The target was the nucleotide-binding universal stress UspA family protein from Streptomyces sp. 840.1.

Target sequence: MMHIPPAHRPKGDGPRTIVTGVDGSPTSLRAAAYAAGLARRQGARMVAVHVIRPPFGANMAPMADIELRGTLKEIAEQVRDDVHDGAEHVGMQVEFVTADGDPYAQLVRVTNQLGADALVVGASTRVGHRIVGSLAVRLVRSGLWPVTVVP

Starting minibinder sequence: MKDYSEKEEEYIDRIENWFYNGDPKKLFLIVPDPNTGDSVELLRNVDDELKVYEFKDFKELLDFLESQI

A model of the two together, with the target as the first chain:
Amino acid sequence: MMHIPPAHRPKGDGPRTIVTGVDGSPTSLRAAAYAAGLARRQGARMVAVHVIRPPFGANMAPMADIELRGTLKEIAEQVRDDVHDGAEHVGMQVEFVTADGDPYAQLVRVTNQLGADALVVGASTRVGHRIVGSLAVRLVRSGLWPVTVVP
Amino acid sequence: MKDYSEKEEEYIDRIENWFYNGDPKKLFLIVPDPNTGDSVELLRNVDDELKVYEFKDFKELLDFLESQI
Repeated sequence: MMHIPPAHRPKGDGPRTIVTGVDGSPTSLRAAAYAAGLARRQGARMVAVHVIRPPFGANMAPMADIELRGTLKEIAEQVRDDVHDGAEHVGMQVEFVTADGDPYAQLVRVTNQLGADALVVGASTRVGHRIVGSLAVRLVRSGLWPVTVVP
Repeated sequence: MKDYSEKEEEYIDRIENWFYNGDPKKLFLIVPDPNTGDSVELLRNVDDELKVYEFKDFKELLDFLESQI
């Protein structure tokens, strides 16, 4: 009987593509740092997704809408820079993607489109057993991907 | 800021690999901040209820996962 060693298996046999949701908060940036370290060690692709959420009552005054959109784009650029700076610190290249809409819906959509294997998200509040944030809870309940939560 | 030790990273990589190659739809992991010494939490979605299991460290969690095969 001959055993074929798995010498050509990818390092760790872990995910090929890891997606992390980032909103610029300290917890989301810690989650991105965790994901970057994991991706580096596993040889995986990492994609950071920032969802731009339109304000309530998007039918407000046109001039206010234009100014708000400009501010949201500037915020997204700052989040991109923060992610890039953190990734450079760990020697990792990270792709950055933006989407417009509901954070949960857009993260699910983009994660599907990328064919991601895993999701890493931050937790913004603590309740009891360290399960926090409606986004993290919704992603876990969806059952679509393995989810790692970074407090 | 303090990072996970090399040993902890080895355990993390094996745990995450276990999740990605298994049936991940009902499980997720809450990792501790390496600076606090907090426990590692594994969560399951059972009949619309999130059940929490705590492990003192990554090794204990890995041993548990490997025992489920």

All structures and binding outcomes described here were computed predictions, not measurements.

The first round made D13S in the binder's first helix, and the likely effect was weaker predicted binding. The aspartate had lain against target R41, forming a salt bridge, while its backbone hydrogen-bonded to target Q42. With serine, the binder could not be placed reliably. Presumably a short, neutral side chain was a poor partner for the arginine, and the starting design remained the parent sequence.

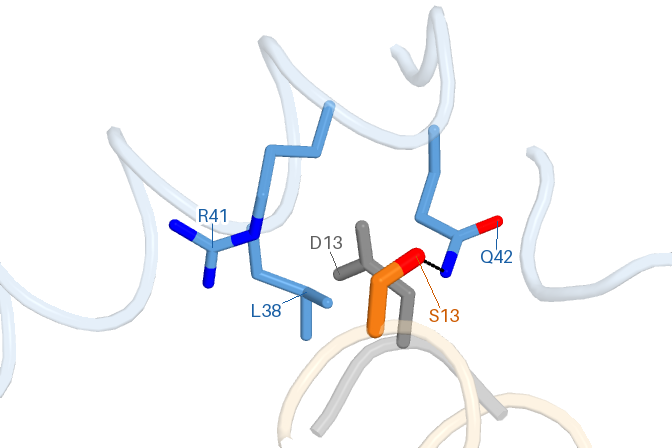
D13S beside target L38, R41 and Q42, with the old side chain in gray, the new one in orange and the target's residues in blue. Dashes in these pictures mark polar contacts in a single prediction; the discussion ignores those that don't recur across predictions.

Round two made E16H, a turn further along the helix, and here the substitution raised predicted binding. The glutamate had hydrogen-bonded to target Y34 and T148 and rested against L38. Histidine kept the bond to the tyrosine and packed against both the leucine and the threonine. I suspect this partly hydrophobic site preferred a polar ring to a carboxylate. H16 entered the parent sequence.

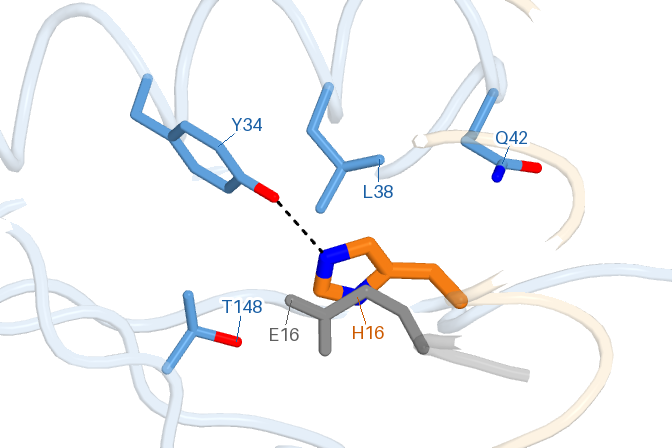
E16H with target Y34, L38, Q42 and T148.

Round three paired D13E with D23N, and I'd call the pair a heavy loser for predicted binding. Glutamate still formed the salt bridge to target R41, but lost the packing against it and the backbone bond to target Q42. Binder loop position 23 had no lasting contact in either form. The extra methylene may have spoiled a close fit, though it was not tested alone. Neither substitution was kept.

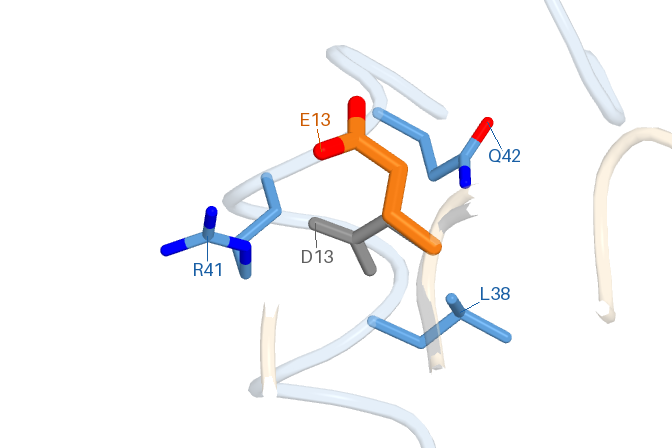
D13E with target L38, R41 and Q42.

The likely effect of H16N, in round four, was much weaker modelled binding. Asparagine preserved the hydrogen bond to target Y34 and the contact with L38, but no longer packed against T148. Binder W18, L42 and R44 also lost contacts near the target's N-terminus. Hydrogen bonding apparently could not make up for the missing ring, and histidine stayed.

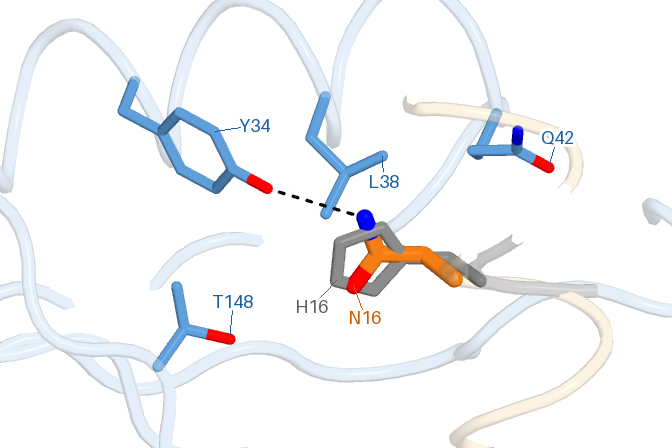
H16N with target Y34, L38, Q42 and T148.

Round five tried E9I in the first helix, which kept predicted binding steady. Isoleucine gave up the glutamate's salt bridge to target R41 but still lay against that arginine. Charge therefore seemed dispensable at this position, perhaps because binder D13 already supplied one. The parent sequence retained E9.

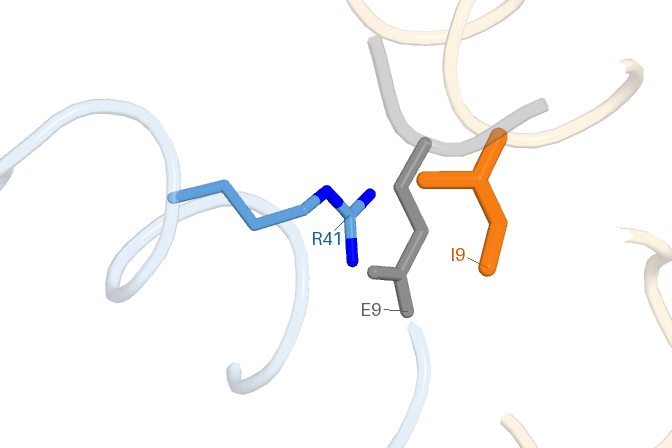
E9I with target R41.

Round six combined F28M, T36I and D48G, a set I'd call a predicted winner for binding the target. On the binder's first strand, phenylalanine had contacted target V140 and V147; methionine reached A136 and V149 as well, plausibly because a flexible chain followed that hydrophobic surface better. The two loop positions, previously without steady contacts, now grazed the target, I36 at V127 and G48 at R141. Binder L27 gained a backbone pairing with target V147, and binder N45 a hydrogen bond to the backbone of target V140. I couldn't assign the credit to any one substitution, and all three were carried forward.

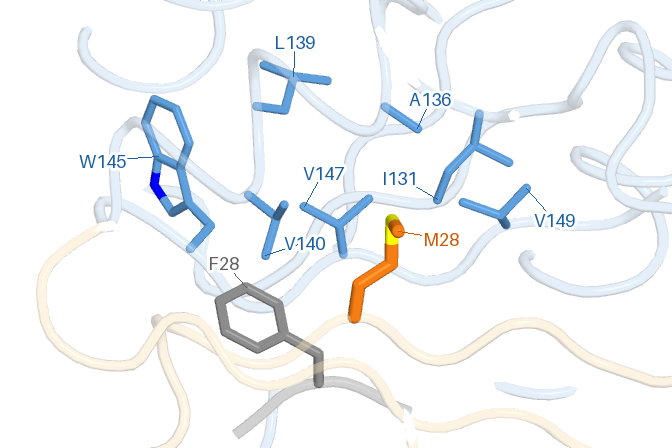
F28M with target A136, V140, V147, V149 and their neighbors.

In round seven, the likely effect of N17R, V31M and L50I together was weaker computed binding. Arginine traded the asparagine's hydrogen bond to target Q42 for glancing contacts. Methionine, just past the first strand, kept the valine's contacts and added target T148, while I50 on the third strand only brushed target V140. The lost hydrogen bond was one possible cause. The set was dropped.

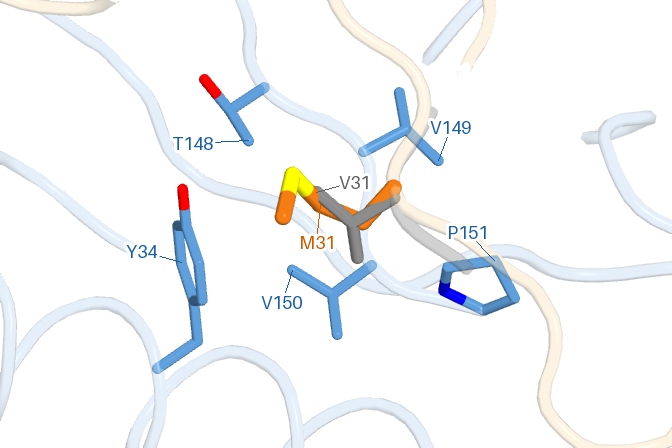
V31M with target Y34, T148, V149, V150 and P151.

Round eight brought R14K, H16L and D33G, which sharply lowered predicted binding. No dependable arrangement of the complex emerged. Binder R14 had made no steady contact, but leucine could not supply the histidine's hydrogen bond to target Y34, and glycine removed a loop side chain that had rested on target P151. Either loss could have mattered, and the parent sequence stood.

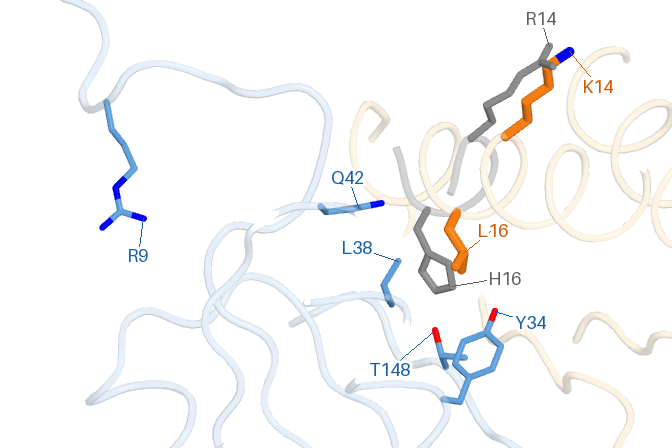
H16L and R14K with target R9, Y34, L38, Q42 and T148.

Round nine made Y4D, E9W and I30W, which I'd call a loser for modelled binding. Near the binder's N-terminus, position 4 lost its contact with target Y34. W9 spread across target Y34, G37, L38 and R41, and W30 turned light strand contacts into packing against target A123, V149 and P151. The binder shifted, however, and neither its position 9 nor its D13 retained a salt bridge to target R41. The added bulk may have cost more than it offered, and nothing was kept.

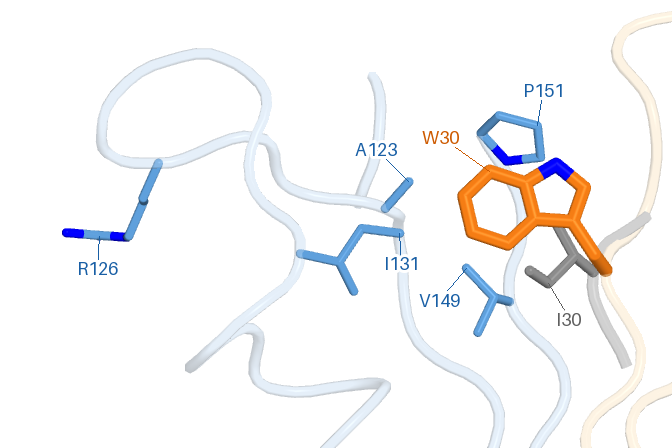
I30W with target A123, R126, I131, V149 and P151.

The likely effect of N17S with N45V, in round ten, was stronger predicted binding. On the first helix, serine kept the hydrogen bond to target Q42 and added bonds to the target's own D13 and the backbone of its G14. On the second strand, valine gave up the asparagine's bonds to the backbone of target V140 and R141. A small hydroxyl group nestling against the target loop was an attractive explanation, but the pair did not separate the effects. Both joined the parent sequence.

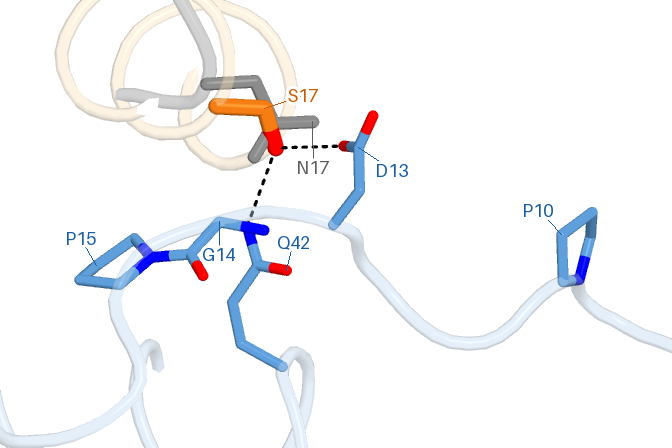
N17S with target P10, D13, G14, P15 and Q42.

Round eleven tried S17Y, V31A and L50V, and here expected binding fell steeply. Tyrosine lay against target R9 and D13 without any of the serine's hydrogen bonds. Alanine kept the valine's contacts with target Y34, V149 and V150, though with less hydrophobic surface to offer, and position 50 still only grazed target R141. Lost polar bonds and thinner packing may both have contributed. The set was discarded.

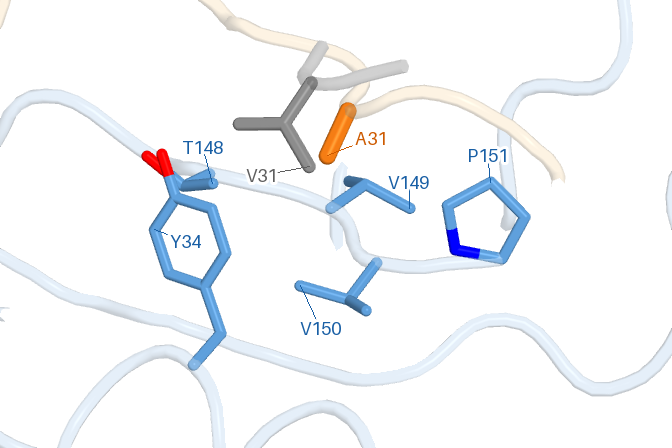
V31A with target Y34, T148, V149, V150 and P151.

I'd call round twelve's binder substitution, D13W, a severe loser for predicted binding. Tryptophan abandoned target R41 and Q42 and lay against target R9, while binder S17 lost its hold on target D13 and G14. Serine, glutamate and tryptophan variants had now all fared worse, suggesting that the site favored both the charge and the short reach of aspartate, which stayed.

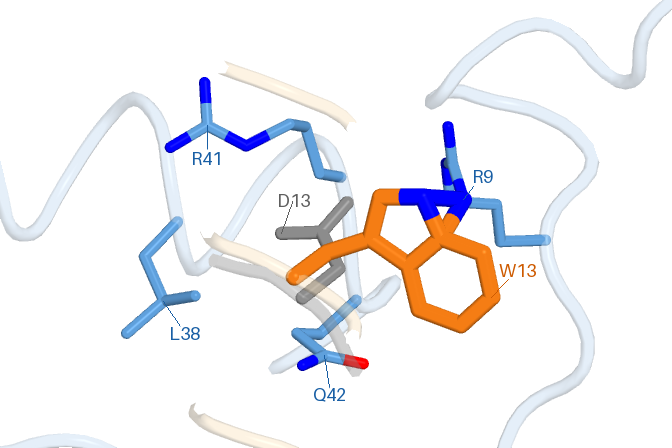
D13W with target R9, L38, R41 and Q42.

Round thirteen made the loop substitutions P32G and S39A, whose likely effect was weaker computed binding. Position 32 skimmed target P151 before and after, and position 39 had no stable contact either way, so the contacts did not explain the result. Glycine may have loosened a loop that proline had stiffened. The parent sequence was unchanged.

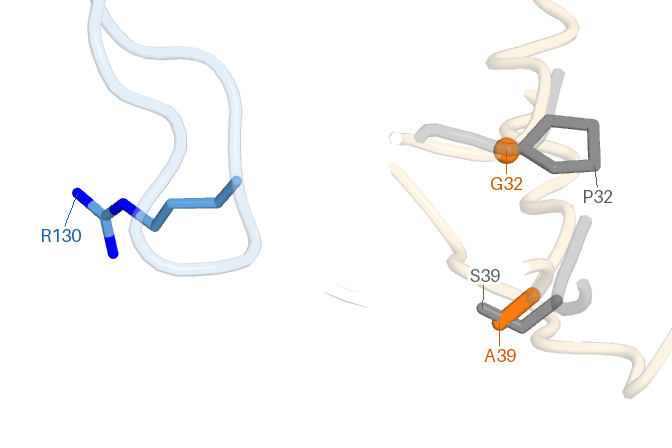
P32G and S39A with target R130.

In round fourteen, the reversion S17N kept predicted binding steady. Asparagine lacked the serine's hydrogen bond to target D13, but still packed there and bonded to target G14 and Q42. Either small polar residue seemed to serve, which cautioned against crediting serine alone for round ten. The parent sequence kept S17.

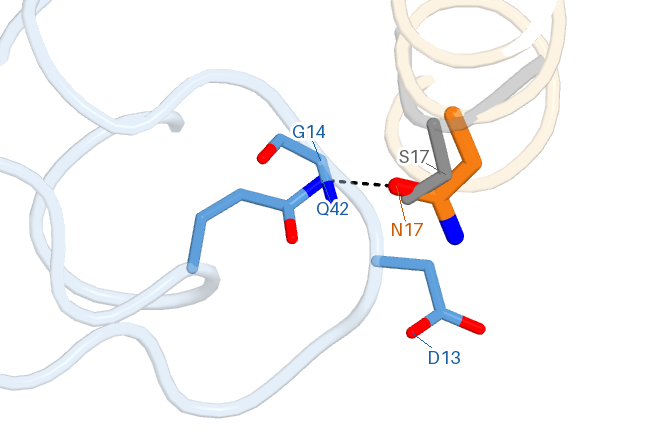
S17N with target D13, G14 and Q42.

Round fifteen combined L29K, I36L and E41K, and I'd call them a major loser for expected binding. The binder no longer had a trustworthy position on the target. Its L29 had paired backbone to backbone with target V147 and V149 and packed against T148, whereas its I36 and E41 had only brushed target G128 and R130. Lysines near target R41 and R130 might have been repelled, but that was only an inference from the parent's structure. None was retained.

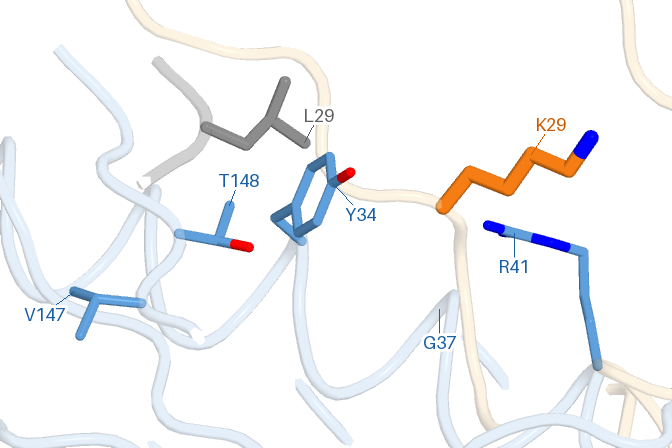
L29K laid onto the parent's pose, with target Y34, G37, R41, V147 and T148.

For E9D, Y20L and V31R, in round sixteen, the likely effect was far weaker modelled binding. D9 preserved the salt bridge to target R41. Further along the helix, L20 contacted target R16 and D117 but lost the tyrosine's packing over G14 and P15. R31 merely grazed target P151, giving up the valine's packing against Y34 and V150 and its backbone bond to V149. The binder shifted, and its S17 let go of the target loop. I suspected positions 20 and 31, without being able to separate them, and the set was dropped.

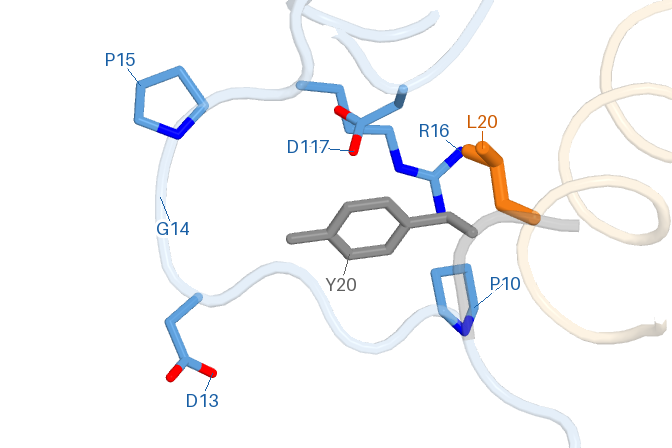
Y20L with target P10, D13, G14, P15, R16 and D117.

Round seventeen made P24A in the loop between the first helix and first strand, and here predicted binding rose. Alanine touched target P146 more lightly than proline had, but binder F19 now settled against that residue. Binder K25 gained target W145 and binder I30 gained target P151, while contacts with target G143 were lost. Removing the proline's constraint probably let its neighbors seat differently. A24 entered the parent sequence.

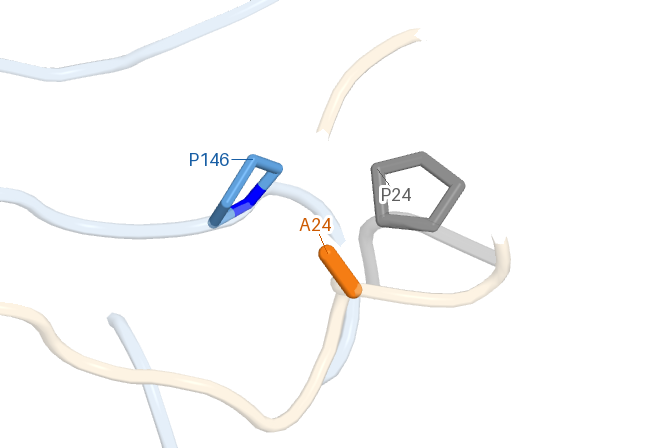
P24A with target P146.

Round eighteen made K25P next door, which I'd call a predicted loser for binding the target. Lysine had lain along target L144 and W145; proline reached only the tryptophan, and binder F19 came away from target P146. Again the loop seemed to do better without proline, although the shorter side chain could also have mattered. K25 stayed.

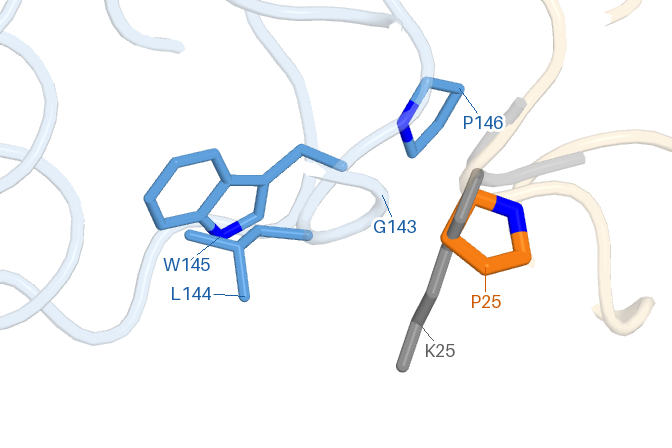
K25P with target G143, L144, W145 and P146.

Round nineteen paired E9D with V45M, and the likely effect was predicted binding neither stronger nor weaker. Aspartate maintained the packing and salt bridge with target R41. Binder V45 had by now come to rest against target V140 and R141, and methionine kept only the latter contact, while binder K25 lost target W145. These differences appeared tolerable, but the pair was not adopted.

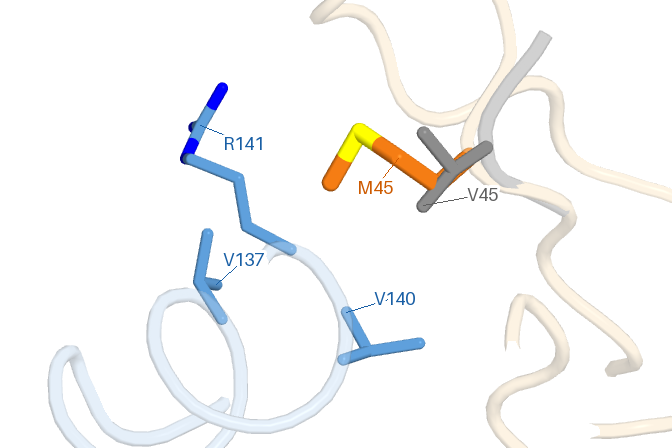
V45M with target V137, V140 and R141.

The best design was therefore the parent sequence from round seventeen, carrying E16H, N17S, P24A, F28M, T36I, N45V and D48G. It was predicted to bind far better than the starting design, with a confidently modelled interface.

Final sequence: MKDYSEKEEEYIDRIHSWFYNGDAKKLMLIVPDPNIGDSVELLRVVDGELKVYEFKDFKELLDFLESQI

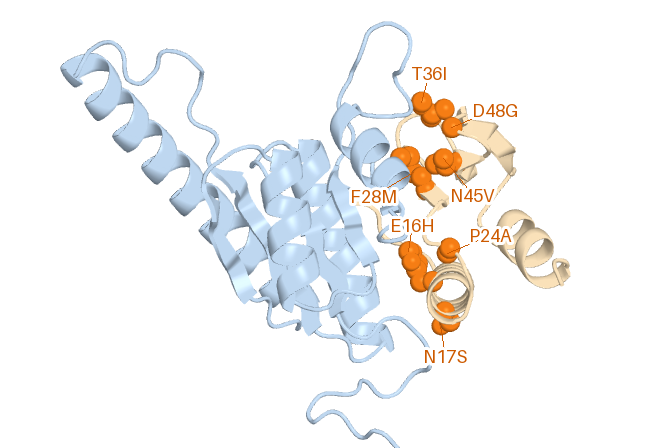
The whole final complex, with the target in pale blue, the binder in pale orange and the side chains that differ from the start as orange spheres.

Taken together, the predictions favored a binder that held this target with a helix and a strand. On the helix, they preferred aspartate at 13 against target R41, and histidine at 16, where the ring could both hydrogen-bond to target Y34 and pack against L38 and T148. Position 17 suited a small polar residue, serine or asparagine, within reach of target Q42. Tyrosine at 20 covered the target loop around G14 and P15, while position 9 tolerated either acid or isoleucine.

Along the strand, the favored design paired the backbones of binder residues 27, 29 and 31 with target V147 and V149. It presented hydrophobic side chains of moderate size, with M28 against target A136 and V140, L29 against target T148, and V31 against target Y34 and V150, although those preferences came only from combined substitutions. The predictions argued against replacing binder D13 or H16, and against proline at 24 or 25. Less directly, they disfavored bulky residues at 17, positive charge at 29 or 31, and glycine at 32 or 33, just beyond the strand.